# Reading a nanobody interface on a P-II protein

A leucine sits in the middle of this site, on a helix that also carries a phenylalanine and several acidic side chains. The target is nitrogen regulatory protein P-II from Sediminispirochaeta, and the binder is a 122-residue nanobody.

Target sequence: MYYMILEVADSDLKEDIFLALQSIGITHASTFDGQDISGALSDELNLFSGFFRGDKIERGELMVITAQVRTREQVRDLLTNLREAEIDIDRQDIINLTLIPAVMTFSSHHGFFEEGDS

Starting nanobody: QVQLQESGGGLVQAGGSLRLSCAAAGRDFSKSSMGWFRQAPGKEREFVGTMAAKSSRKYYADSVKGRFIISRDNAKNTVYLQMNSLKPEDTAVYYCAALESFWRLDTEYYYWGQGTQVTVSS

Modelled complex:
């Protein structure tokens, strides 16, 4: 069992991401709105300009999706399905995905899972 | 009152084709994702495919990729499933579903049709 963290830099993809998750049998996920501040941290000129203008530090809108997933193969299938749907996930950090092994999980839908079940 | 009504099911020989229709009533589903699910006897309902409302991108289960095609006609508030190269394992009750995106703690809801039987014989 893994905890998936999926960061999507294009909020227009929310519907597509949700449908792609469903296509591989992931039916329980959460989403959070966030901001990617990497550009601001690495671009001293933009940070400096925003300070002098008093209001403008550019931040990338970010959608974070989290889900419990059973296998690494499910995640590979997710990425495959996004590519087959003609979403260019391989460029410009549109998508970042991290899997974290879970020692224990609980949900009302799956019950209790402990290390050694997967 | 939201209603989805499937039609076009029936008996077909393996290798044949069938086109399912899902007419929607009670609201305009042109801004909703529409999709198809199926349930074979003794099995759980499984995902077949969906079409995103905004992007019109399509997502399919591995078992039907390359054989099934989803399309929609927003003027008729109708979604279609073209099923080609049918196999006996495609035998199931096929359900139309509409995904309504509500921001209720990131929960989304499906509306379901009554189902239409598809039987594929050898």
């Amino acid at each position: 069992m893994y905890y998936m963290i999926l960061e999507v830099a294009d909020s227009d993809l929310k519907e597509d991401i949700f449908l792609a998750l469903q296509s591989i049998g992931i039916t329980h996920a959460s989403t959070f709105d966030g901001q990617d501040i990497s550009g601001a941290l690495s671009d001293e000129l933009n940070l400096f300009s925003g300070f002098f203008r008093g209001d403008k530090i550019e931040r990338g809108e970010l959608m974070v999706i989290t889900a419990q997933v059973r296998t690494r193969e499910q995640v590979r299938d997710l990425l495959t399905n996004l590519r087959e749907a003609e979403i260019d996930i391989d460029r410009q950090d549109i998508i970042n995905l991290t899997l974290i092994p879970a020692v224990m999980t609980f949900s009302s839908h799956h019950g209790f899972f402990e290390e050694g079940d997967s | 009152q939201v209603q989805l009504q499937e039609s076009g099911g029936g008996l077909v020989q393996a290798g044949g084709s069938l086109r399912l229709s899902c007419a929607a009533a009670g609201r305009d589903f042109s801004k909703s994702s529409m999709g198809w699910f199926r349930q074979a006897p003794g099995k759980e309902r499984e995902f077949v495919g969906t079409m995103a409302a905004k992007s019109s991108r399509k997502y399919y289960a591995d078992s039907v990729k390359g054989r099934f095609i989803i399309s929609r006609d927003n003027a008729k508030n109708t979604v279609y499933l073209q099923m080609n190269s049918l196999k006996p394992e495609d035998t199931a009750v096929y359900y139309c579903a509409a995904l309504e995106s509500f921001w209720r703690l990131d929960t989304e809801y499906y509306y379901w049709g009554q189902g239409t039987q598809v039987t594929v014989s050898s």

Every structure and binding call here was computed, with no experimental measurement behind it. Numbering runs sequentially along each chain, without an antibody scheme.

At the start, the nanobody's CDR2 lay along target E15, D16 and L19 (that leucine) and reached A85 on a second helix, while CDR3 sat near target F18. Each mutant was built on the baseline, the best design up to that point. Substitutions always refer to the nanobody.

## 1. S101V

S101, in CDR3, had no lasting contact with the target. With S101V in the sequence, predicted affinity was higher, and this became the baseline. Valine made no lasting contact either. Framework D62 no longer sat near the like-charged target D77, but the contacts offer little else to explain the gain.

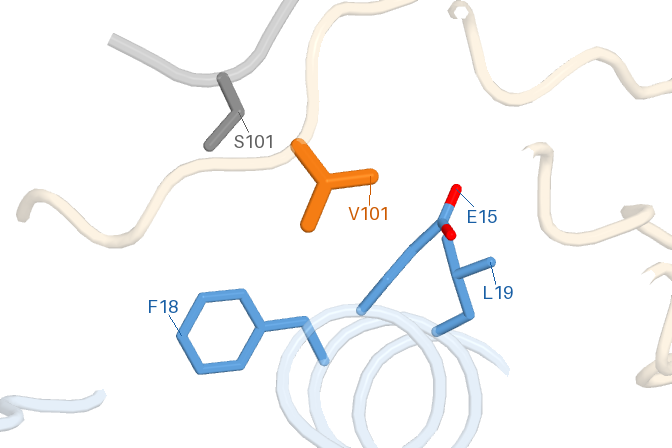
S101V near target E15, F18 and L19, with the old side chain gray, the new one orange and target residues blue. Throughout, dashed lines are the polar contacts of just the one model drawn; the description keeps to bonds found in a majority of the models.

## 2. S33K

S33, in CDR1, hydrogen-bonded to target E15 and touched L19. The S33K variant lost a great deal of predicted affinity. No reliable binding arrangement emerged. Lysine might look like a partner for E15, but it was probably too long for this spot.

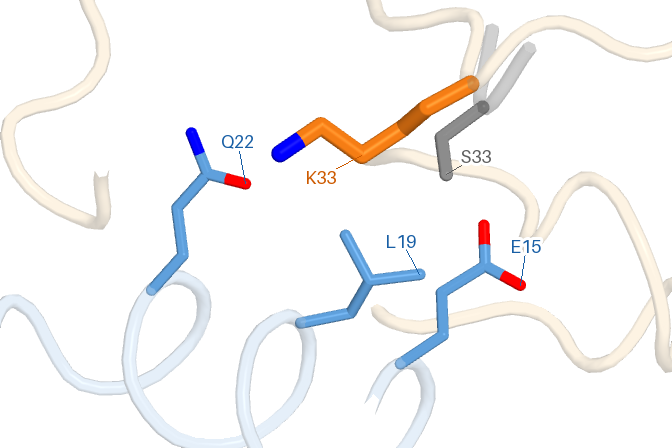
S33K with target E15, L19 and Q22.

## 3. Y59R

Y59, in CDR2, hydrogen-bonded to target D16 and lay against D16, L19, A20 and A85. The computed call for Y59R was binding sharply down. The complex could not be modelled with confidence. A flexible, charged side chain presumably made a poor cover for this largely nonpolar patch.

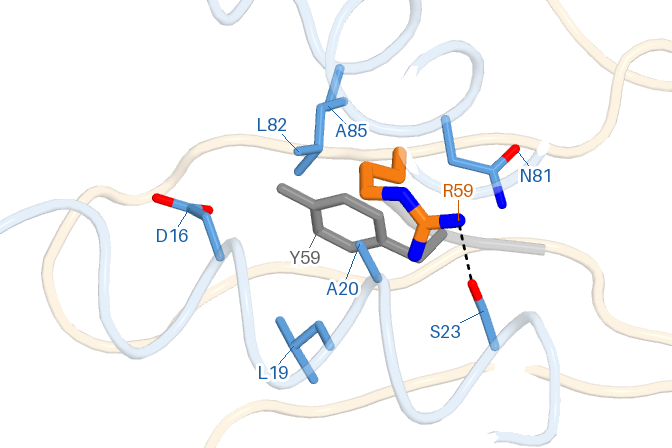
Y59R with target D16, L19, A20 and A85.

## 4. T50A and Y59G

In CDR2, T50 touched target L19, and Y59 covered the patch beside it. The double mutant was predicted to bind far less tightly than the baseline. Its placement was uncertain. Both substitutions trimmed side chains around L19, a likely cost, though their shares cannot be separated.

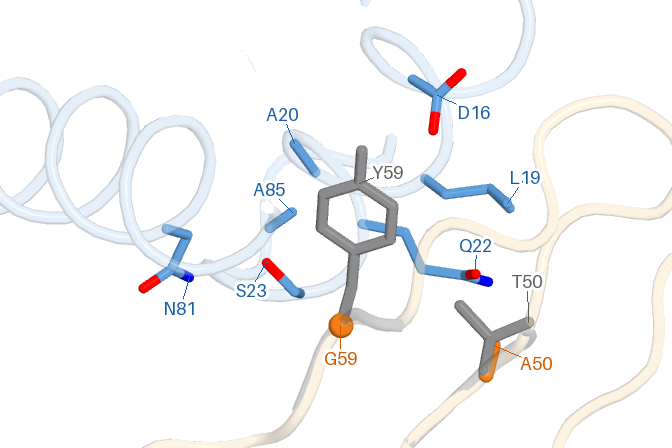
T50A and Y59G laid onto the earlier pose, with target D16, L19 and A20.

## 5. S33H

This mutant changed the serine contacting target E15 and L19 to histidine. With S33H in place, modelled affinity was lower. Histidine hydrogen-bonded to E15 and rested against it, but lost L19. Nanobody F102 picked up target F18, while D62 again approached D77. Keeping the hydrogen bond was apparently not enough.

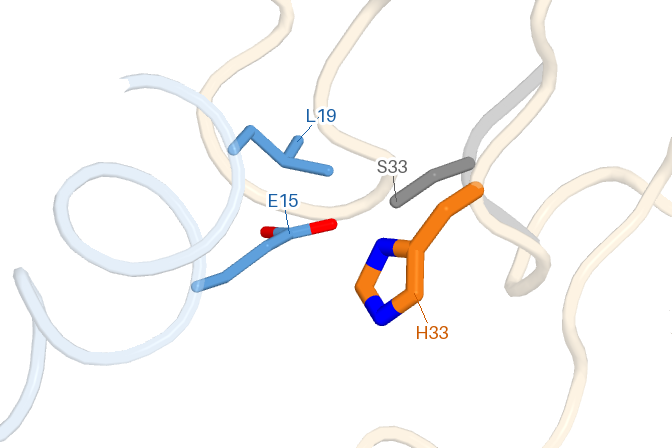
S33H with target E15 and L19.

## 6. Y59L

Leucine replaced the tyrosine spanning target D16, L19, A20 and A85. The Y59L variant suffered a large loss of predicted affinity. L59 touched L19, A20 and N81 but neither D16 nor A85. In the framework, F47 lost target Q22, K65 lost its hydrogen bond to N81, and D62 neared the acidic E84. Hydrophobicity alone seemed no substitute for a broad ring.

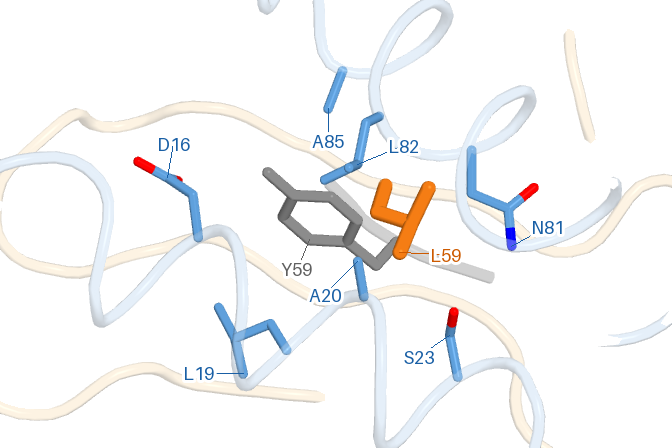
Y59L with target D16, L19, A20, N81 and A85.

## 7. K58Y

K58, in CDR2, only grazed target A85. For K58Y, the prediction was binding down. Tyrosine likewise just brushed A85, while S33 lost L19 and R57 stopped resting against D16. The cost may have been indirect, through those neighbours.

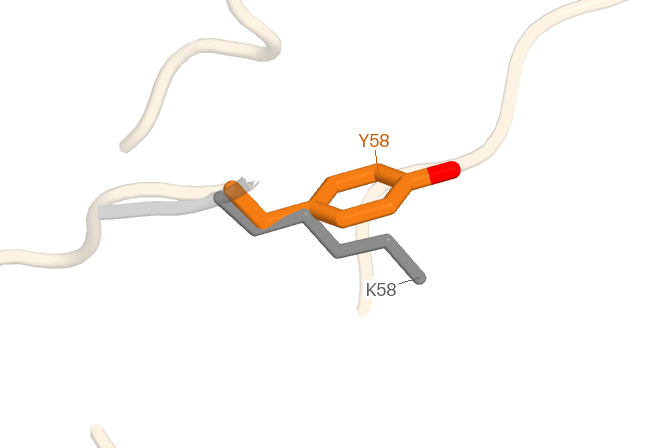
K58Y, with no target residue close enough to draw.

## 8. S33V and A53R

S33 contacted target E15 and L19, and A53 in CDR2 bonded to E15 through its backbone. This pair was expected to bind less tightly than the baseline. V33 touched both E15 and L19, without the hydrogen bond. R53 kept the backbone bond and added a salt bridge to E15, but nanobody K54 lost its bridge to target D12. One ion pair may simply have been traded for another.

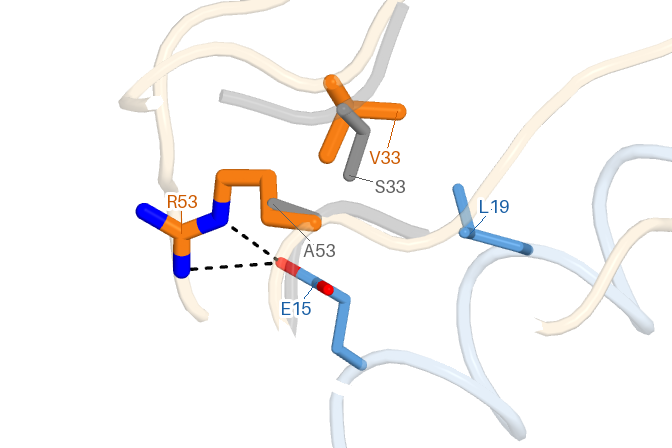
S33V and A53R with target E15 and L19.

## 9. R57S, F102M and L105V

R57, in CDR2, salt-bridged target D16, bonded to the A85 backbone and leaned on D16, A85 and I87. In CDR3, F102 had no stable contact and L105 grazed target H28 and A29. With all three substitutions, computed affinity was lower. S57 hydrogen-bonded to D16 and A85 but lost the salt bridge and I87, and neither M102 nor V105 engaged the target. Losing arginine's charge and reach is a plausible cause, though it was not isolated.

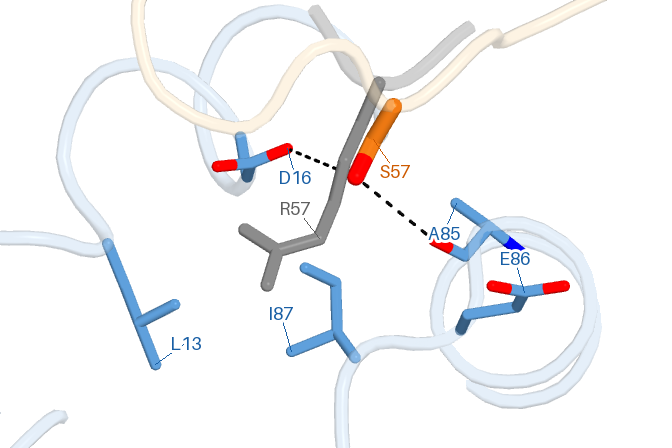
R57S with target D16, A85 and I87.

## 10. Y59F, R104I and Y109Q

Y59 offered its hydroxyl to target D16, while R104 and Y109 in CDR3 held no consistent contacts. The triple mutant gained predicted affinity and became the baseline. F59 gave up the hydrogen bond but kept the ring's footprint and added N81. I104 settled against target F18 and L19, and Q109 stayed unengaged. Better burial of that nonpolar pair is an attractive explanation, but credit belongs to the set.

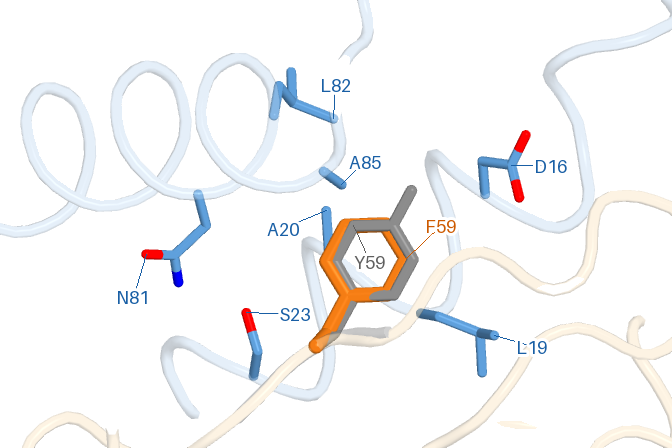
Y59F with target D16, L19, A20, N81 and A85.

## 11. F59Y and L105I

F59 covered target D16, L19, A20, N81 and A85, and L105 now touched target L21. The modelled call for F59Y with L105I was binding down. Tyrosine regained the D16 hydrogen bond but lost N81, I105 lost its hold, and R57 no longer leaned on D16. Either substitution could be responsible; the restored bond did not rescue the pair.

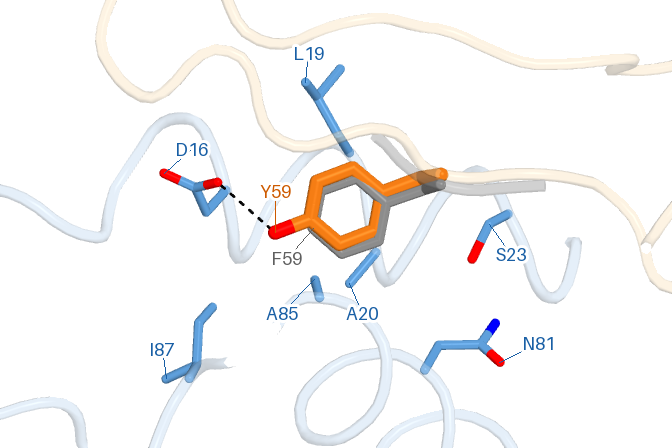
F59Y with target D16, L19, A20 and N81.

## 12. F59D

Aspartate replaced the ring bridging the two target helices. The F59D complex was predicted to be much weaker than the baseline. No dependable pose was found. Aspartate would leave L19 and A20 poorly covered and bring negative charge near target D16, both likely penalties.

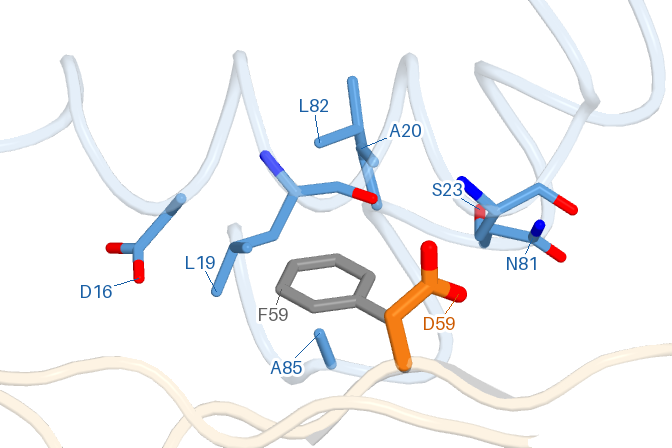
F59D laid onto the earlier pose, with target D16, L19, A20 and A85.

## 13. A52R

A52, in CDR2, sat against target E15. Once A52R was introduced, predicted affinity was far lower. The model gave no trustworthy placement. Despite the acids nearby, there was probably no room for arginine where the loop hugs the helix.

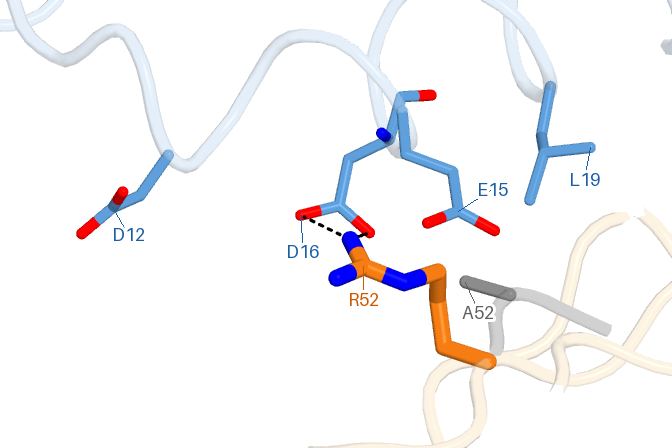
A52R with target D12, E15, D16 and L19.

## 14. S32L and S33P

In CDR1, S32 had no persistent contact, while S33 bonded to target E15 and touched L19. This variant gained computed affinity and was carried forward. L32 stayed unengaged, and P33 nestled against E15 and L19 without the hydrogen bond. Compact proline may have fitted the space and stiffened the loop, but L32 could also have contributed.

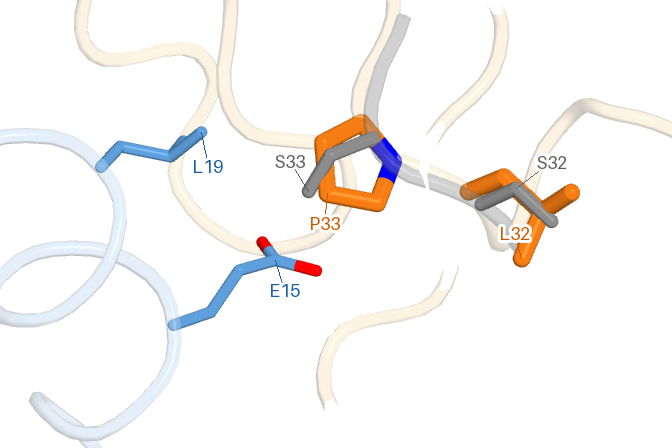
S32L and S33P with target E15 and L19.

## 15. D106N

D106, in CDR3, had bonded to the target T31 backbone at the start but no longer held any contact. Predicted binding for D106N was essentially flat, so the baseline stayed. Asparagine was equally unengaged, suggesting that charge mattered little here.

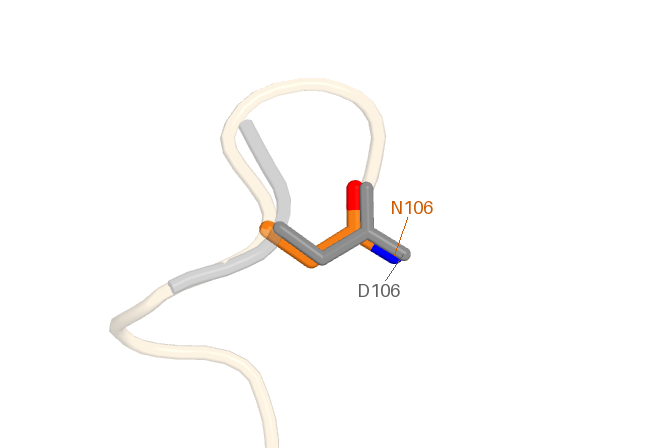
D106N, with no target residue near enough to show.

## 16. V101Y

By now V101 rested against target E15 and F18. The V101Y variant was modelled as binding less tightly than the baseline. Tyrosine made no lasting contact. I104 lost L19 and Q22, and L105 left Q22 and gained F18, while nanobody Y110 took up Q22. The bulky ring seemed to rearrange CDR3.

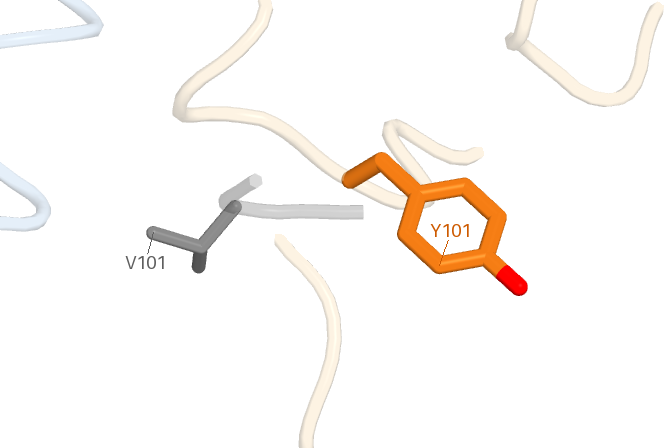
V101Y with the old binder laid onto the new pose and no target residue close enough to draw.

## 17. V101I and L105V

V101 touched target E15 and F18, and L105 now spread across L21, Q22, I26, T27 and A29. With both substitutions present, expected affinity was lower. I101 kept its contacts and added K14, whereas V105 retained only T27. The shorter reach at 105 is the likelier cause, though untested alone.

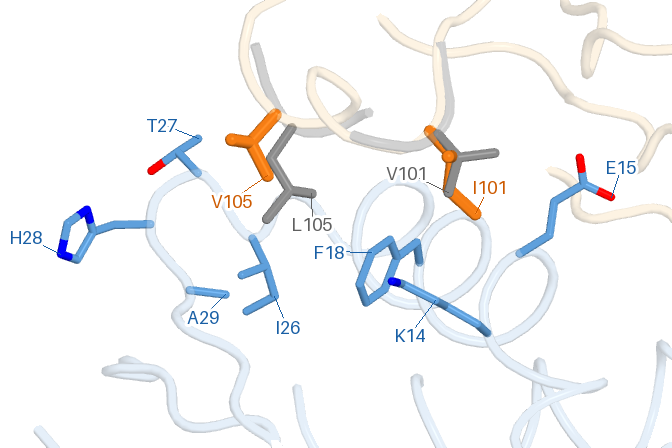
V101I and L105V with target K14, E15, F18, I26, T27 and A29.

## 18. I104S and L105E

I104 covered target F18, L19 and Q22, and L105 reached from that helix into the following loop. This mutant lost much of its predicted affinity. Neither S104 nor E105 held a contact, and F59 lost N81. Polar replacements presumably dismantled CDR3's hydrophobic grip.

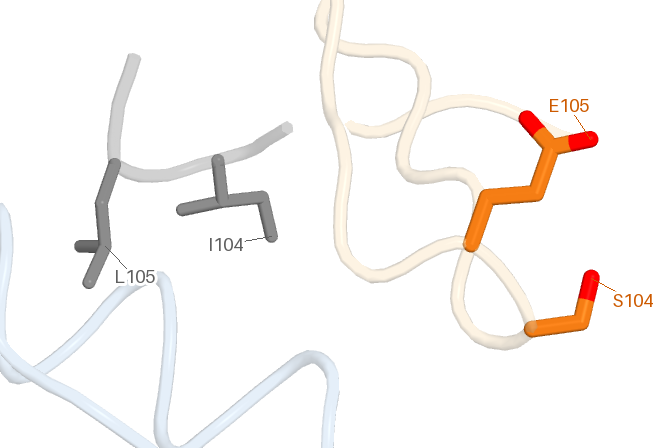
I104S and L105E with the old binder laid onto the new pose and no target residue close enough to draw.

## 19. F59V

Valine replaced the phenylalanine lying across target D16, L19, A20, N81 and A85. The computed call for F59V was binding down. V59 touched only N81, probably being too short to span the patch. The contacts do not explain why the drop was milder than with leucine on an earlier baseline.

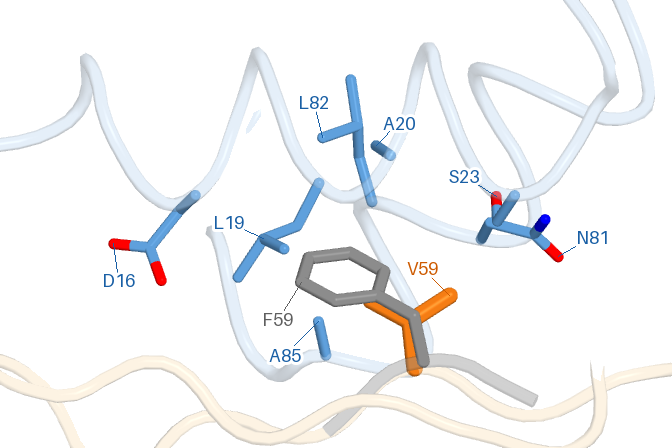
F59V with target D16, L19, A20, N81 and A85.

## What this target wants

The best design came from mutant 14 and carried S32L, S33P, Y59F, S101V, R104I and Y109Q. It had a confidently modelled interface and far better predicted binding than the start.

Final nanobody: QVQLQESGGGLVQAGGSLRLSCAAAGRDFSKLPMGWFRQAPGKEREFVGTMAAKSSRKFYADSVKGRFIISRDNAKNTVYLQMNSLKPEDTAVYYCAALEVFWILDTEQYYWGQGTQVTVSS

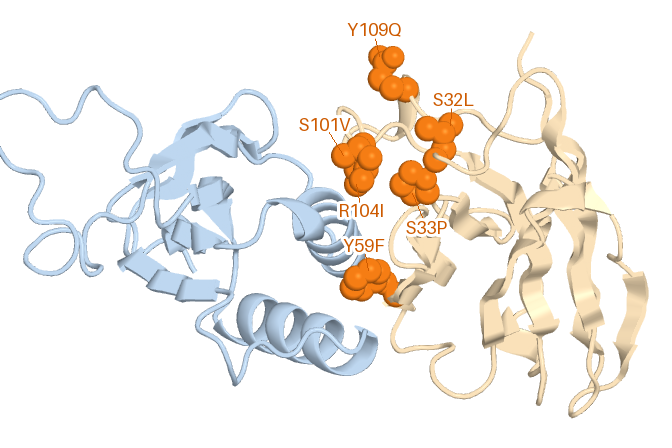
The final complex, target pale blue and nanobody pale orange, with side chains that differ from the start as orange spheres.

The predictions favor nonpolar cover around target F18 and L19. Nanobody position 59 wants an aromatic ring, with phenylalanine in the best design and its tyrosine counterpart's hydrogen bond apparently dispensable. CDR3 did best with V101 against target E15 and F18, I104 over F18 and L19, and L105 reaching toward L21 and I26. Beside E15, compact side chains fared best: proline at 33, which arrived with L32, and alanine at 52.

Polar contacts framed that core. Nanobody K54 paired with target D12, S55 and R57 with D16, and K65 with N81 and E84. These look worth keeping, as do F47 against target Q22 and S23 and T50 against L19, although none was changed in isolation.

The predictions argue against long basic side chains at 33 or 52, however inviting the nearby acids look. They also disfavor non-aromatic residues at 59, tyrosine at 58 or 101, and making 104 and 105 polar together.